The target was a tail tube protein from Diaporthe, or possibly one domain of it: MVKPSNLYAAMASTIQTFFADYDRAPDDGPSVLSNTLTPGCRRYLRPYTFTDALGFPRDFFFNNTAYEAGIASELSVTQTANWTVLFTSIDVQNLKASAFSEYRVSLCGTGEYLVEVSWFWDFTEDGKKIWNIIEVLEPITTLNYSAQAVEIAASGQTC

The starting binder was a nanobody: QVQLQESGGGLVQAGGSLRLSCAASGNLWGILRMGWYRQAPGKERELVASILVNGGTKYADSVKGRFTISRDNAKNTVYLQMNSLKPEDTAVYYCAARLGGYDDDNYTDPSYYNYWGQGTQVTVSS

Computed backbone of the complex, before any changes:
Amino acid sequence: MVKPSNLYAAMASTIQTFFADYDRAPDDGPSVLSNTLTPGCRRYLRPYTFTDALGFPRDFFFNNTAYEAGIASELSVTQTANWTVLFTSIDVQNLKASAFSEYRVSLCGTGEYLVEVSWFWDFTEDGKKIWNIIEVLEPITTLNYSAQAVEIAASGQTC
Amino acid sequence: QVQLQESGGGLVQAGGSLRLSCAASGNLWGILRMGWYRQAPGKERELVASILVNGGTKYADSVKGRFTISRDNAKNTVYLQMNSLKPEDTAVYYCAARLGGYDDDNYTDPSYYNYWGQGTQVTVSS
């Protein structure tokens, strides 16, 4: 049985691991990004201006397999990347949390991009897994670096 | 938007081989499955082979043992190696891609796929 104080700690630990897994992915492979997720976890991207520009259906989400493949492709053209979490809010009663973060990424042969990202998570009853994610990202910079990543991958350039 | 471009079709004698390529371009983030379909004149489009982004493959019974689907992740290209070709393999071959993450067993249904190539003709002469 998980008491409310233990549940808060479990949710906080899950979030900490969620972000730490991004640091591990280049070395351990992108499958580590699903360590904190249920097998059926759905990852939604927002805002719609971003997903419309990419041609995604509005009900689009990544499952774990699709997300891991996308990260593997992105890592092949990424020189540096890191997340900085500025704050987190945990709603134990509703098994939800949110965070505001900054993603700094440099692709092969580029300068650094800074993308502000807000996160919204839904947790399992024990707080140890995430089953739903809404990722809200700044769309202009993200579209720009995504387009550049596609060009770099097509050219065969490596870091 | 995702663009799919097939190549490698042509005329071949029965018993011969062809290798089809499907190059994907545009925003490829989130592709879950790619596949090859074929359509002979007067027939419905049918699945030939499909491949999950993690490497899992499926084949139509009529091509098992003769056709092999593979993926080059670095080039975002899917290949269909077709060996021991028969006249009944004659068709337009289409590349298709599914974006999104539904865990759905309906991958054989053409409506499952969001993007389609223009097709490449394969003709097997007897």

The site in question comprised the target's strand residues Arg42 and Leu45, helical residues Phe50, Leu54, Thr65, Ala66, Ala69 and Gly70, and loop residues Gly55 to Pro57 and Phe60 to Asn63. Numbering is sequential along each chain, with no antibody scheme applied. All structures and outcomes here are model predictions, untested by experiment.

Each mutant was made from, and compared with, the best binder so far, called the reference. Initially this was the starting nanobody, which had no reliable docked pose.

## Mutant 1

With leucine 99 to arginine and glycine 101 to leucine applied, predicted binding was reduced. CDR3 gained a positive charge and a branched hydrophobic side chain, but neither version docked convincingly, so no contact explained the loss.

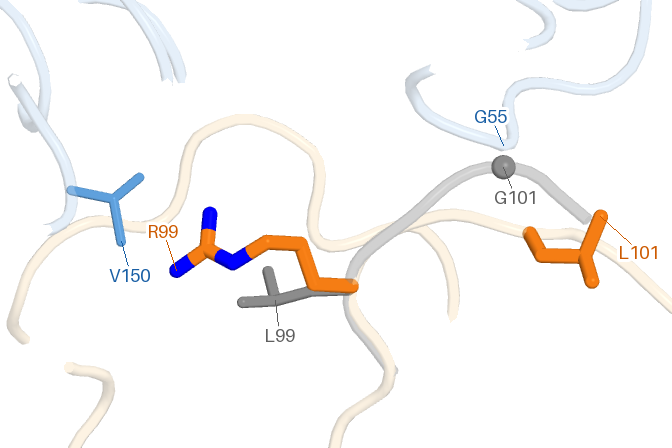
Leucine 99 to arginine and glycine 101 to leucine near the target's Gly55 and Val150, with the old binder laid onto the new pose (old side chains gray, new ones orange, target residues blue). In every panel, a dashed line is a polar contact in that particular model; a bond that most other predictions lack is treated as absent in the text.

## Mutant 2

Glycine 30 to serine in CDR1, with glycine 101 to leucine and tyrosine 102 to tryptophan in CDR3, was predicted to disfavor complex formation. Larger side chains offered more surface to bury, yet the pose stayed unresolved.

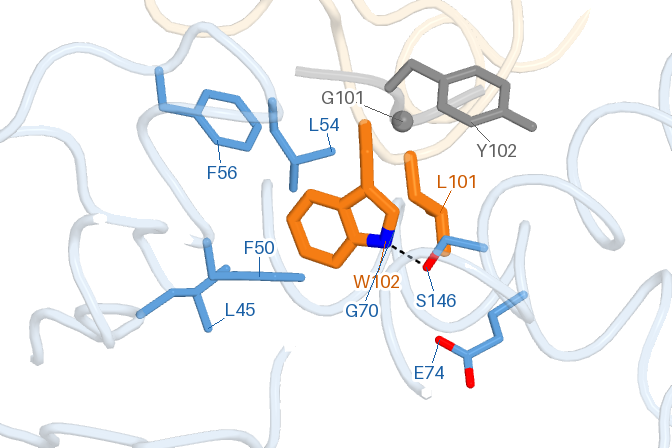
Tyrosine 102 to tryptophan and glycine 101 to leucine near the target's Phe50, Leu54 and Phe56, with the old binder laid onto the new pose.

## Mutant 3

The mutant combining glycine 26 to proline, valine 53 to isoleucine and glycine 101 to asparagine was a weaker predicted binder than the reference. It altered all three CDRs, and replacing glycines restricts backbone freedom, but no dependable interface emerged.

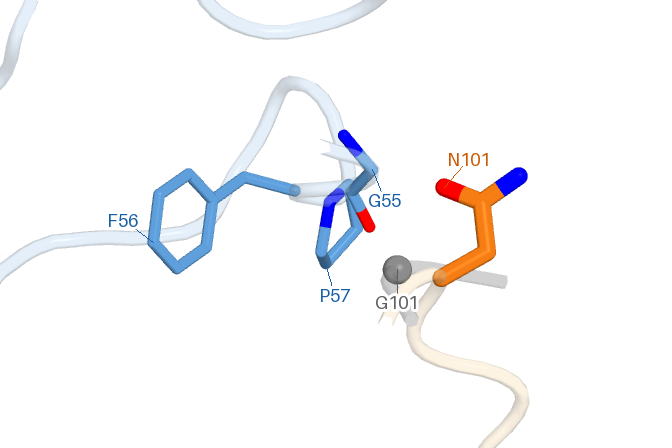
Glycine 101 to asparagine near the target's Gly55, Phe56 and Pro57, with the old binder laid onto the new pose.

## Mutant 4

When the binder took on glycine 26 to asparagine and glycine 101 to lysine, the computed result was a loss of binding. Polar side chains at these CDR1 and CDR3 positions found no identifiable partners, as the pose remained uncertain.

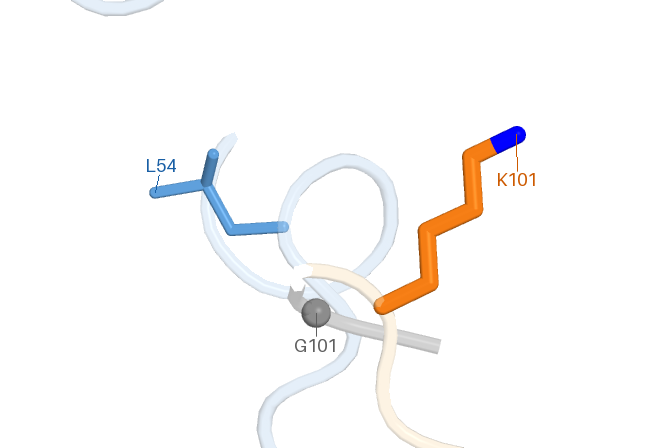
Glycine 101 to lysine near the target's Leu54, with the old binder laid onto the new pose.

## Mutant 5

The modelled effect of glycine 30 to methionine, glycine 100 to leucine and tyrosine 115 to phenylalanine was detrimental. All three made CDR1 or CDR3 more hydrophobic, which might have suited a site rich in phenylalanine, but the nanobody still did not settle.

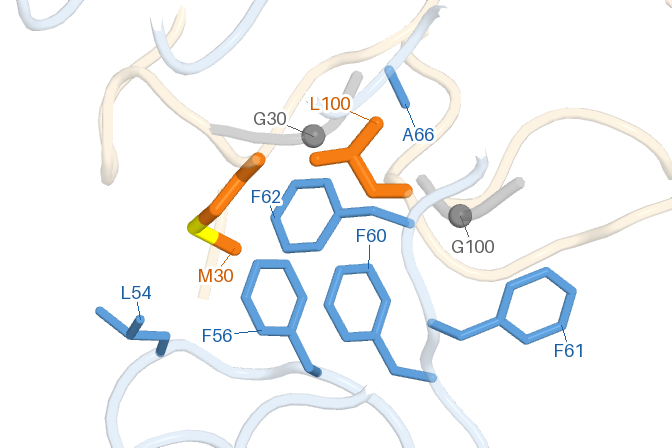
Glycine 100 to leucine and glycine 30 to methionine with the target's Leu54, Phe56 and Phe60 to Phe62.

## Mutant 6

When glycine 30 to asparagine and valine 53 to isoleucine went into the binder, predicted affinity fell. Adding an amide to CDR1 and a single carbon to CDR2 gave no credible pose, leaving the cause unclear.

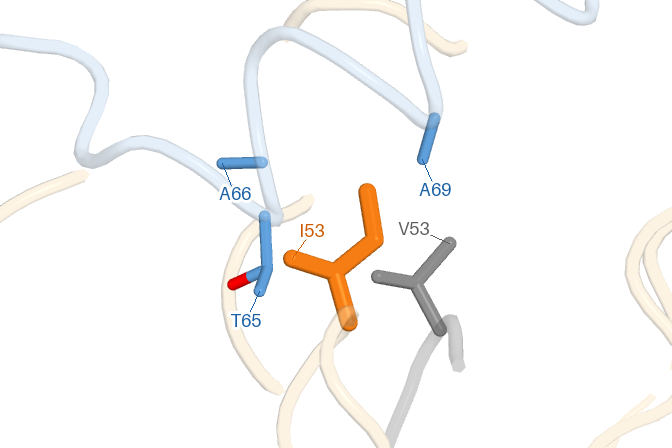
Valine 53 to isoleucine with the target's Thr65, Ala66 and Ala69.

## Mutant 7

With asparagine 27 to histidine and glycine 101 to serine in place, binding was expected to weaken. Both side chains, in CDR1 and CDR3 respectively, can form hydrogen bonds, but the docking was too uncertain to assign any.

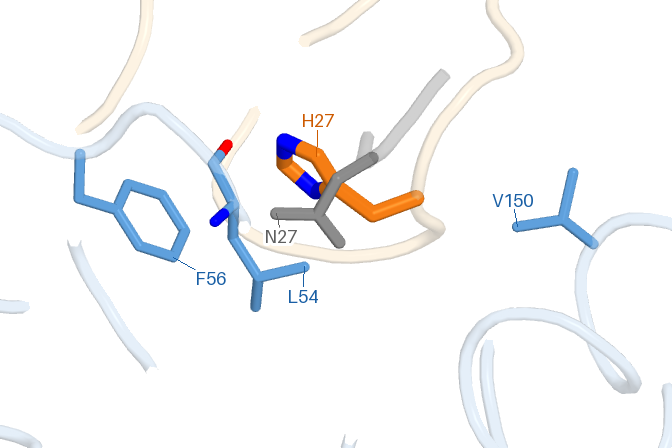
Asparagine 27 to histidine with the target's Leu54, Phe56 and Val150.

## Mutant 8

Glycine 30 to tryptophan, leucine 32 to serine and asparagine 54 to aspartate together disfavored the modelled complex. They shifted bulk along CDR1 and put a negative charge in CDR2, again without an interpretable interface.

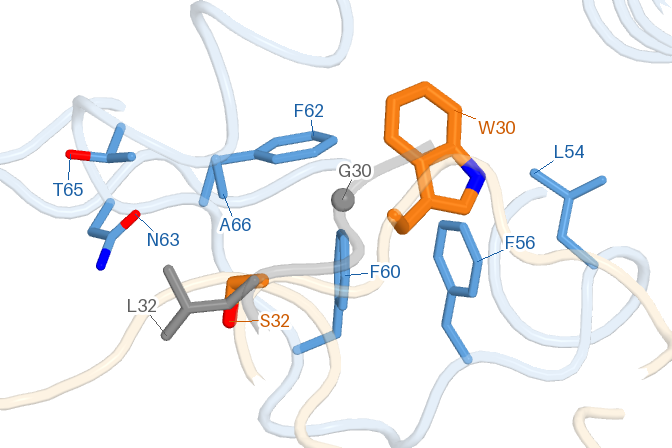
Glycine 30 to tryptophan and leucine 32 to serine with the target's Phe56, Phe62, Asn63 and Thr65.

## Mutant 9

The mutant carrying glycine 26 to arginine in CDR1 and leucine 99 to aspartate in CDR3 was predicted to bind more weakly. Like mutant 1, it traded Leu99 for a charge, hinting at a preference for hydrophobicity there, though no trustworthy pose supported this. The starting nanobody remained the reference.

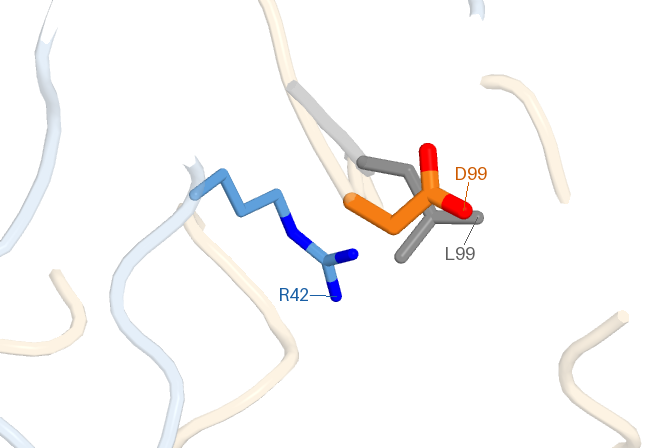
Leucine 99 to aspartate near the target's Arg42, with the old binder laid onto the new pose.

## Mutant 10

When the binder took on leucine 32 to tyrosine, glycine 100 to serine and threonine 108 to arginine, the predicted result was a large improvement in binding. A defined pose appeared. Tyr32 in CDR1 lay against the target's Asn63 and Thr65, a polar patch suited to an aromatic ring bearing a hydroxyl. Ser100 in CDR3 rested on the target's Phe60 and hydrogen-bonded to the backbone of Phe61 and Asn63.

Arg108, also in CDR3, made no persistent contact. Tyr32 and Ser100 were therefore the likelier contributors, though none was tested alone. All three were carried into the new reference.

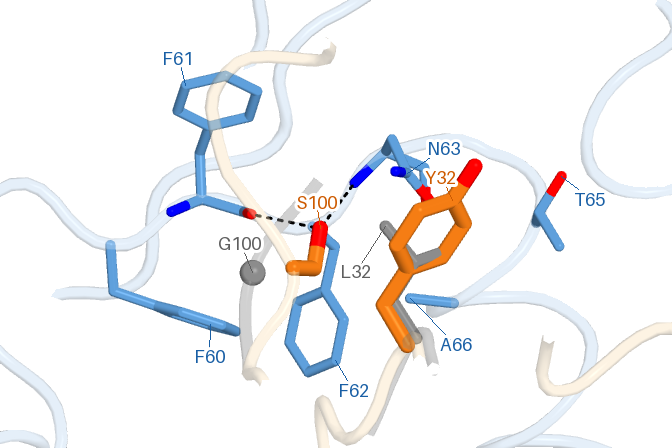
Glycine 100 to serine and leucine 32 to tyrosine with the target's Phe60 to Asn63 and Thr65.

## Mutant 11

The computed effect of asparagine 27 to isoleucine, asparagine 54 to glutamine and glycine 101 to lysine was strongly detrimental. In the reference, Asn27 had grazed the target's Leu54, Phe56 and Val150, Asn54 had sat against Thr65, and Gly101 had brushed Phe61 and Asn63. The mutant lost its defined pose, perhaps because longer side chains at 54 and 101 crowded the approach.

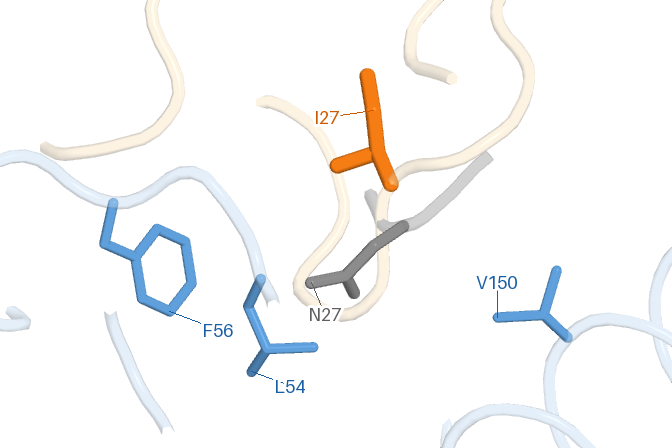
Asparagine 27 to isoleucine near the target's Leu54, Phe56 and Val150, with the mutant laid onto the reference pose.

## Mutant 12

When tryptophan 29 to arginine, valine 53 to glycine and serine 100 to lysine were introduced, predicted affinity fell sharply. Trp29 in CDR1 had packed against the target's Phe62 and Glu74, Val53 in CDR2 had covered Thr65 and Ala69, and Ser100 had held the target's backbone. No reliable pose survived. Removing an aromatic ring, a small hydrophobic contact or a well-placed hydroxyl could each have been responsible.

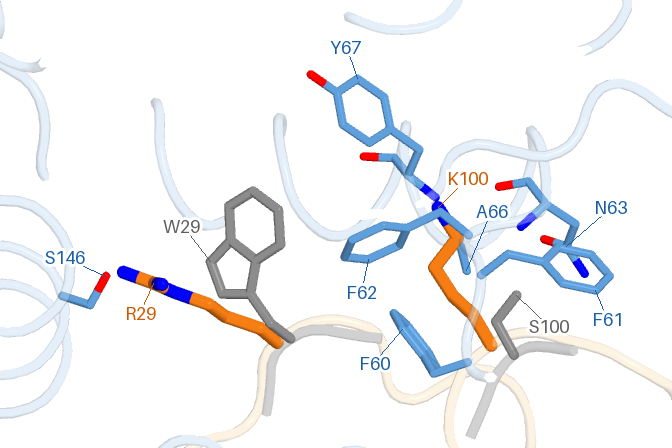
Tryptophan 29 to arginine and serine 100 to lysine near the target's Phe60 to Asn63, with the mutant laid onto the reference pose.

## Mutant 13

With leucine 28 to threonine and tyrosine 102 to aspartate applied, predicted binding was enhanced. Tyr102 had hydrogen-bonded to the target's Arg42 and leaned on both Arg42 and Phe61. Asp102 kept the Phe61 contact and formed a salt bridge with Arg42, matching its positive charge. Elsewhere, the binder's Asn27 settled onto the target's Leu54 and Phe56, and the backbone of Gly101 gained a hydrogen bond to Asn63.

Neither leucine nor threonine at CDR1 position 28 touched the target consistently. The salt bridge was thus a plausible explanation, although an indirect effect of Thr28 was possible. Both substitutions joined the reference.

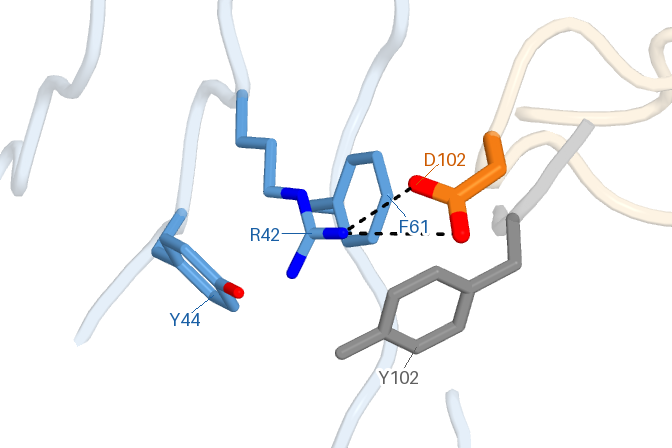
Tyrosine 102 to aspartate with the target's Arg42, Tyr44 and Phe61.

## Mutant 14

Valine 53 to threonine with serine 100 to leucine was predicted to disfavor complex formation heavily. The pose became unreliable. Threonine kept valine's shape but brought a hydroxyl to the contact with the target's Thr65 and Ala69. Leucine was bulkier than Ser100 and could not reproduce side-chain hydrogen bonds to the backbone of the target's Phe61 and Asn63. Mutants 5 and 12 also had large residues at 100, consistent with a tight, polar niche.

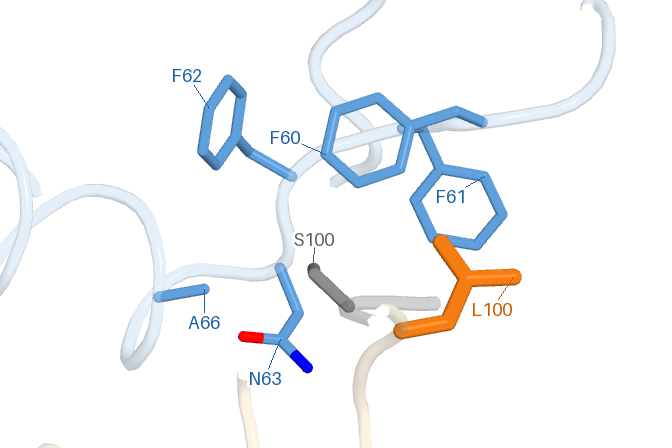
Serine 100 to leucine near the target's Phe60 to Asn63, with the mutant laid onto the reference pose.

## Mutant 15

The mutant with glycine 101 to glutamine, aspartate 103 to tryptophan and tyrosine 115 to leucine, all in CDR3, was a far weaker predicted binder. It no longer docked reliably. Asp103 had made no lasting contact and Tyr115 had only skimmed the target's Gly55, whereas Gly101 had bonded through its backbone to Asn63. That interaction may need glycine's flexibility or small size: every mutant replacing Gly101 had fared worse, although always with other substitutions present.

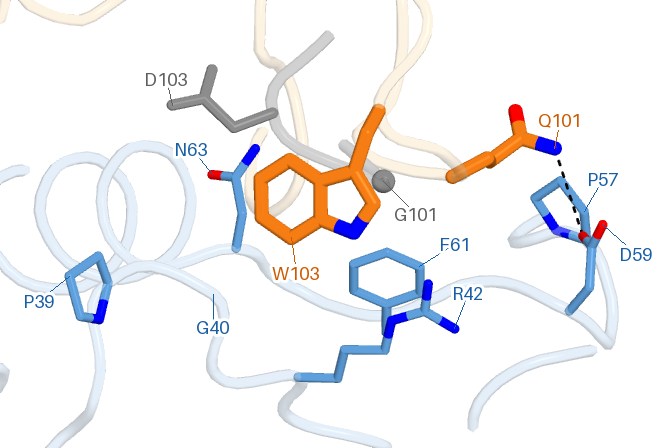
Glycine 101 to glutamine and aspartate 103 to tryptophan with the target's Arg42, Phe61 and Asn63.

## Mutant 16

When the binder took on tyrosine 32 to histidine and asparagine 54 to aspartate, the modelled result was a large loss of binding. His32 only grazed the target's Asn63 and Thr65, where tyrosine had packed, and Asp54 scarcely reached Thr65. The binder's Gly101 also lost its backbone hydrogen bond to Asn63. A smaller ring, a new charge beside a neutral surface, or both may have loosened the interface.

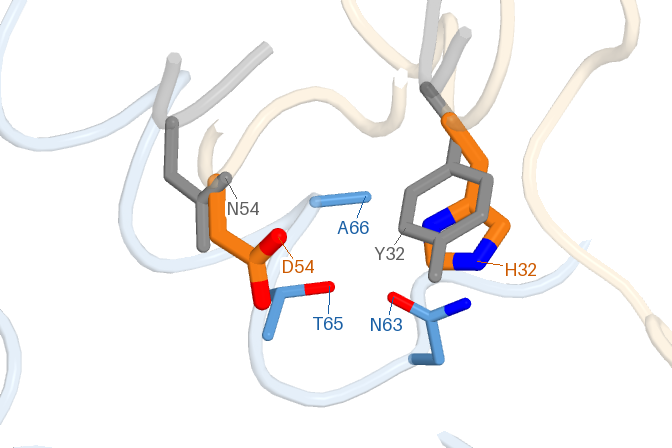
Tyrosine 32 to histidine and asparagine 54 to aspartate with the target's Asn63, Thr65 and Ala66.

## What the target wants

The best design was mutant 13, which carried Thr28, Tyr32, Ser100, Asp102 and Arg108. It was predicted to bind far better than the start, with moderate confidence in its interface.

Its sequence was: QVQLQESGGGLVQAGGSLRLSCAASGNTWGIYRMGWYRQAPGKERELVASILVNGGTKYADSVKGRFTISRDNAKNTVYLQMNSLKPEDTAVYYCAARLSGDDDDNYRDPSYYNYWGQGTQVTVSS

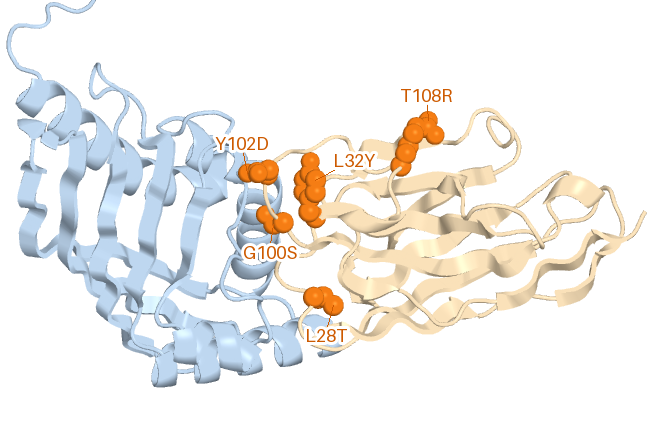
The whole final complex, with the target pale blue, the binder pale orange and side chains that differ from the start as orange spheres.

The predictions favored a binder that covered the target's hydrophobic patch with a large aromatic residue at 29, where tryptophan met Leu45, Phe50, Leu54, Phe56 and Phe62. Beside it, the amide-bearing Asn27 hydrogen-bonded to the backbone of the target's Leu54. Around the target's Asn63, Thr65 and Ala69, they favored tyrosine at 32, a compact hydrophobic valine at 53 and a neutral asparagine at 54.

In CDR3, the preferred arrangement was a hydrophobic Leu99 against the target's Pro57 and Phe60, a small hydroxyl at 100 for the backbone of Phe61 and Asn63, glycine at 101, and an acidic residue at 102 facing Arg42.

Since substitutions always came in groups, the cautions for single positions are inferences. The predictions argued against bulk at 100, any side chain at 101, a smaller residue at 32, replacing Val53, and charge at 29, 54 or 99.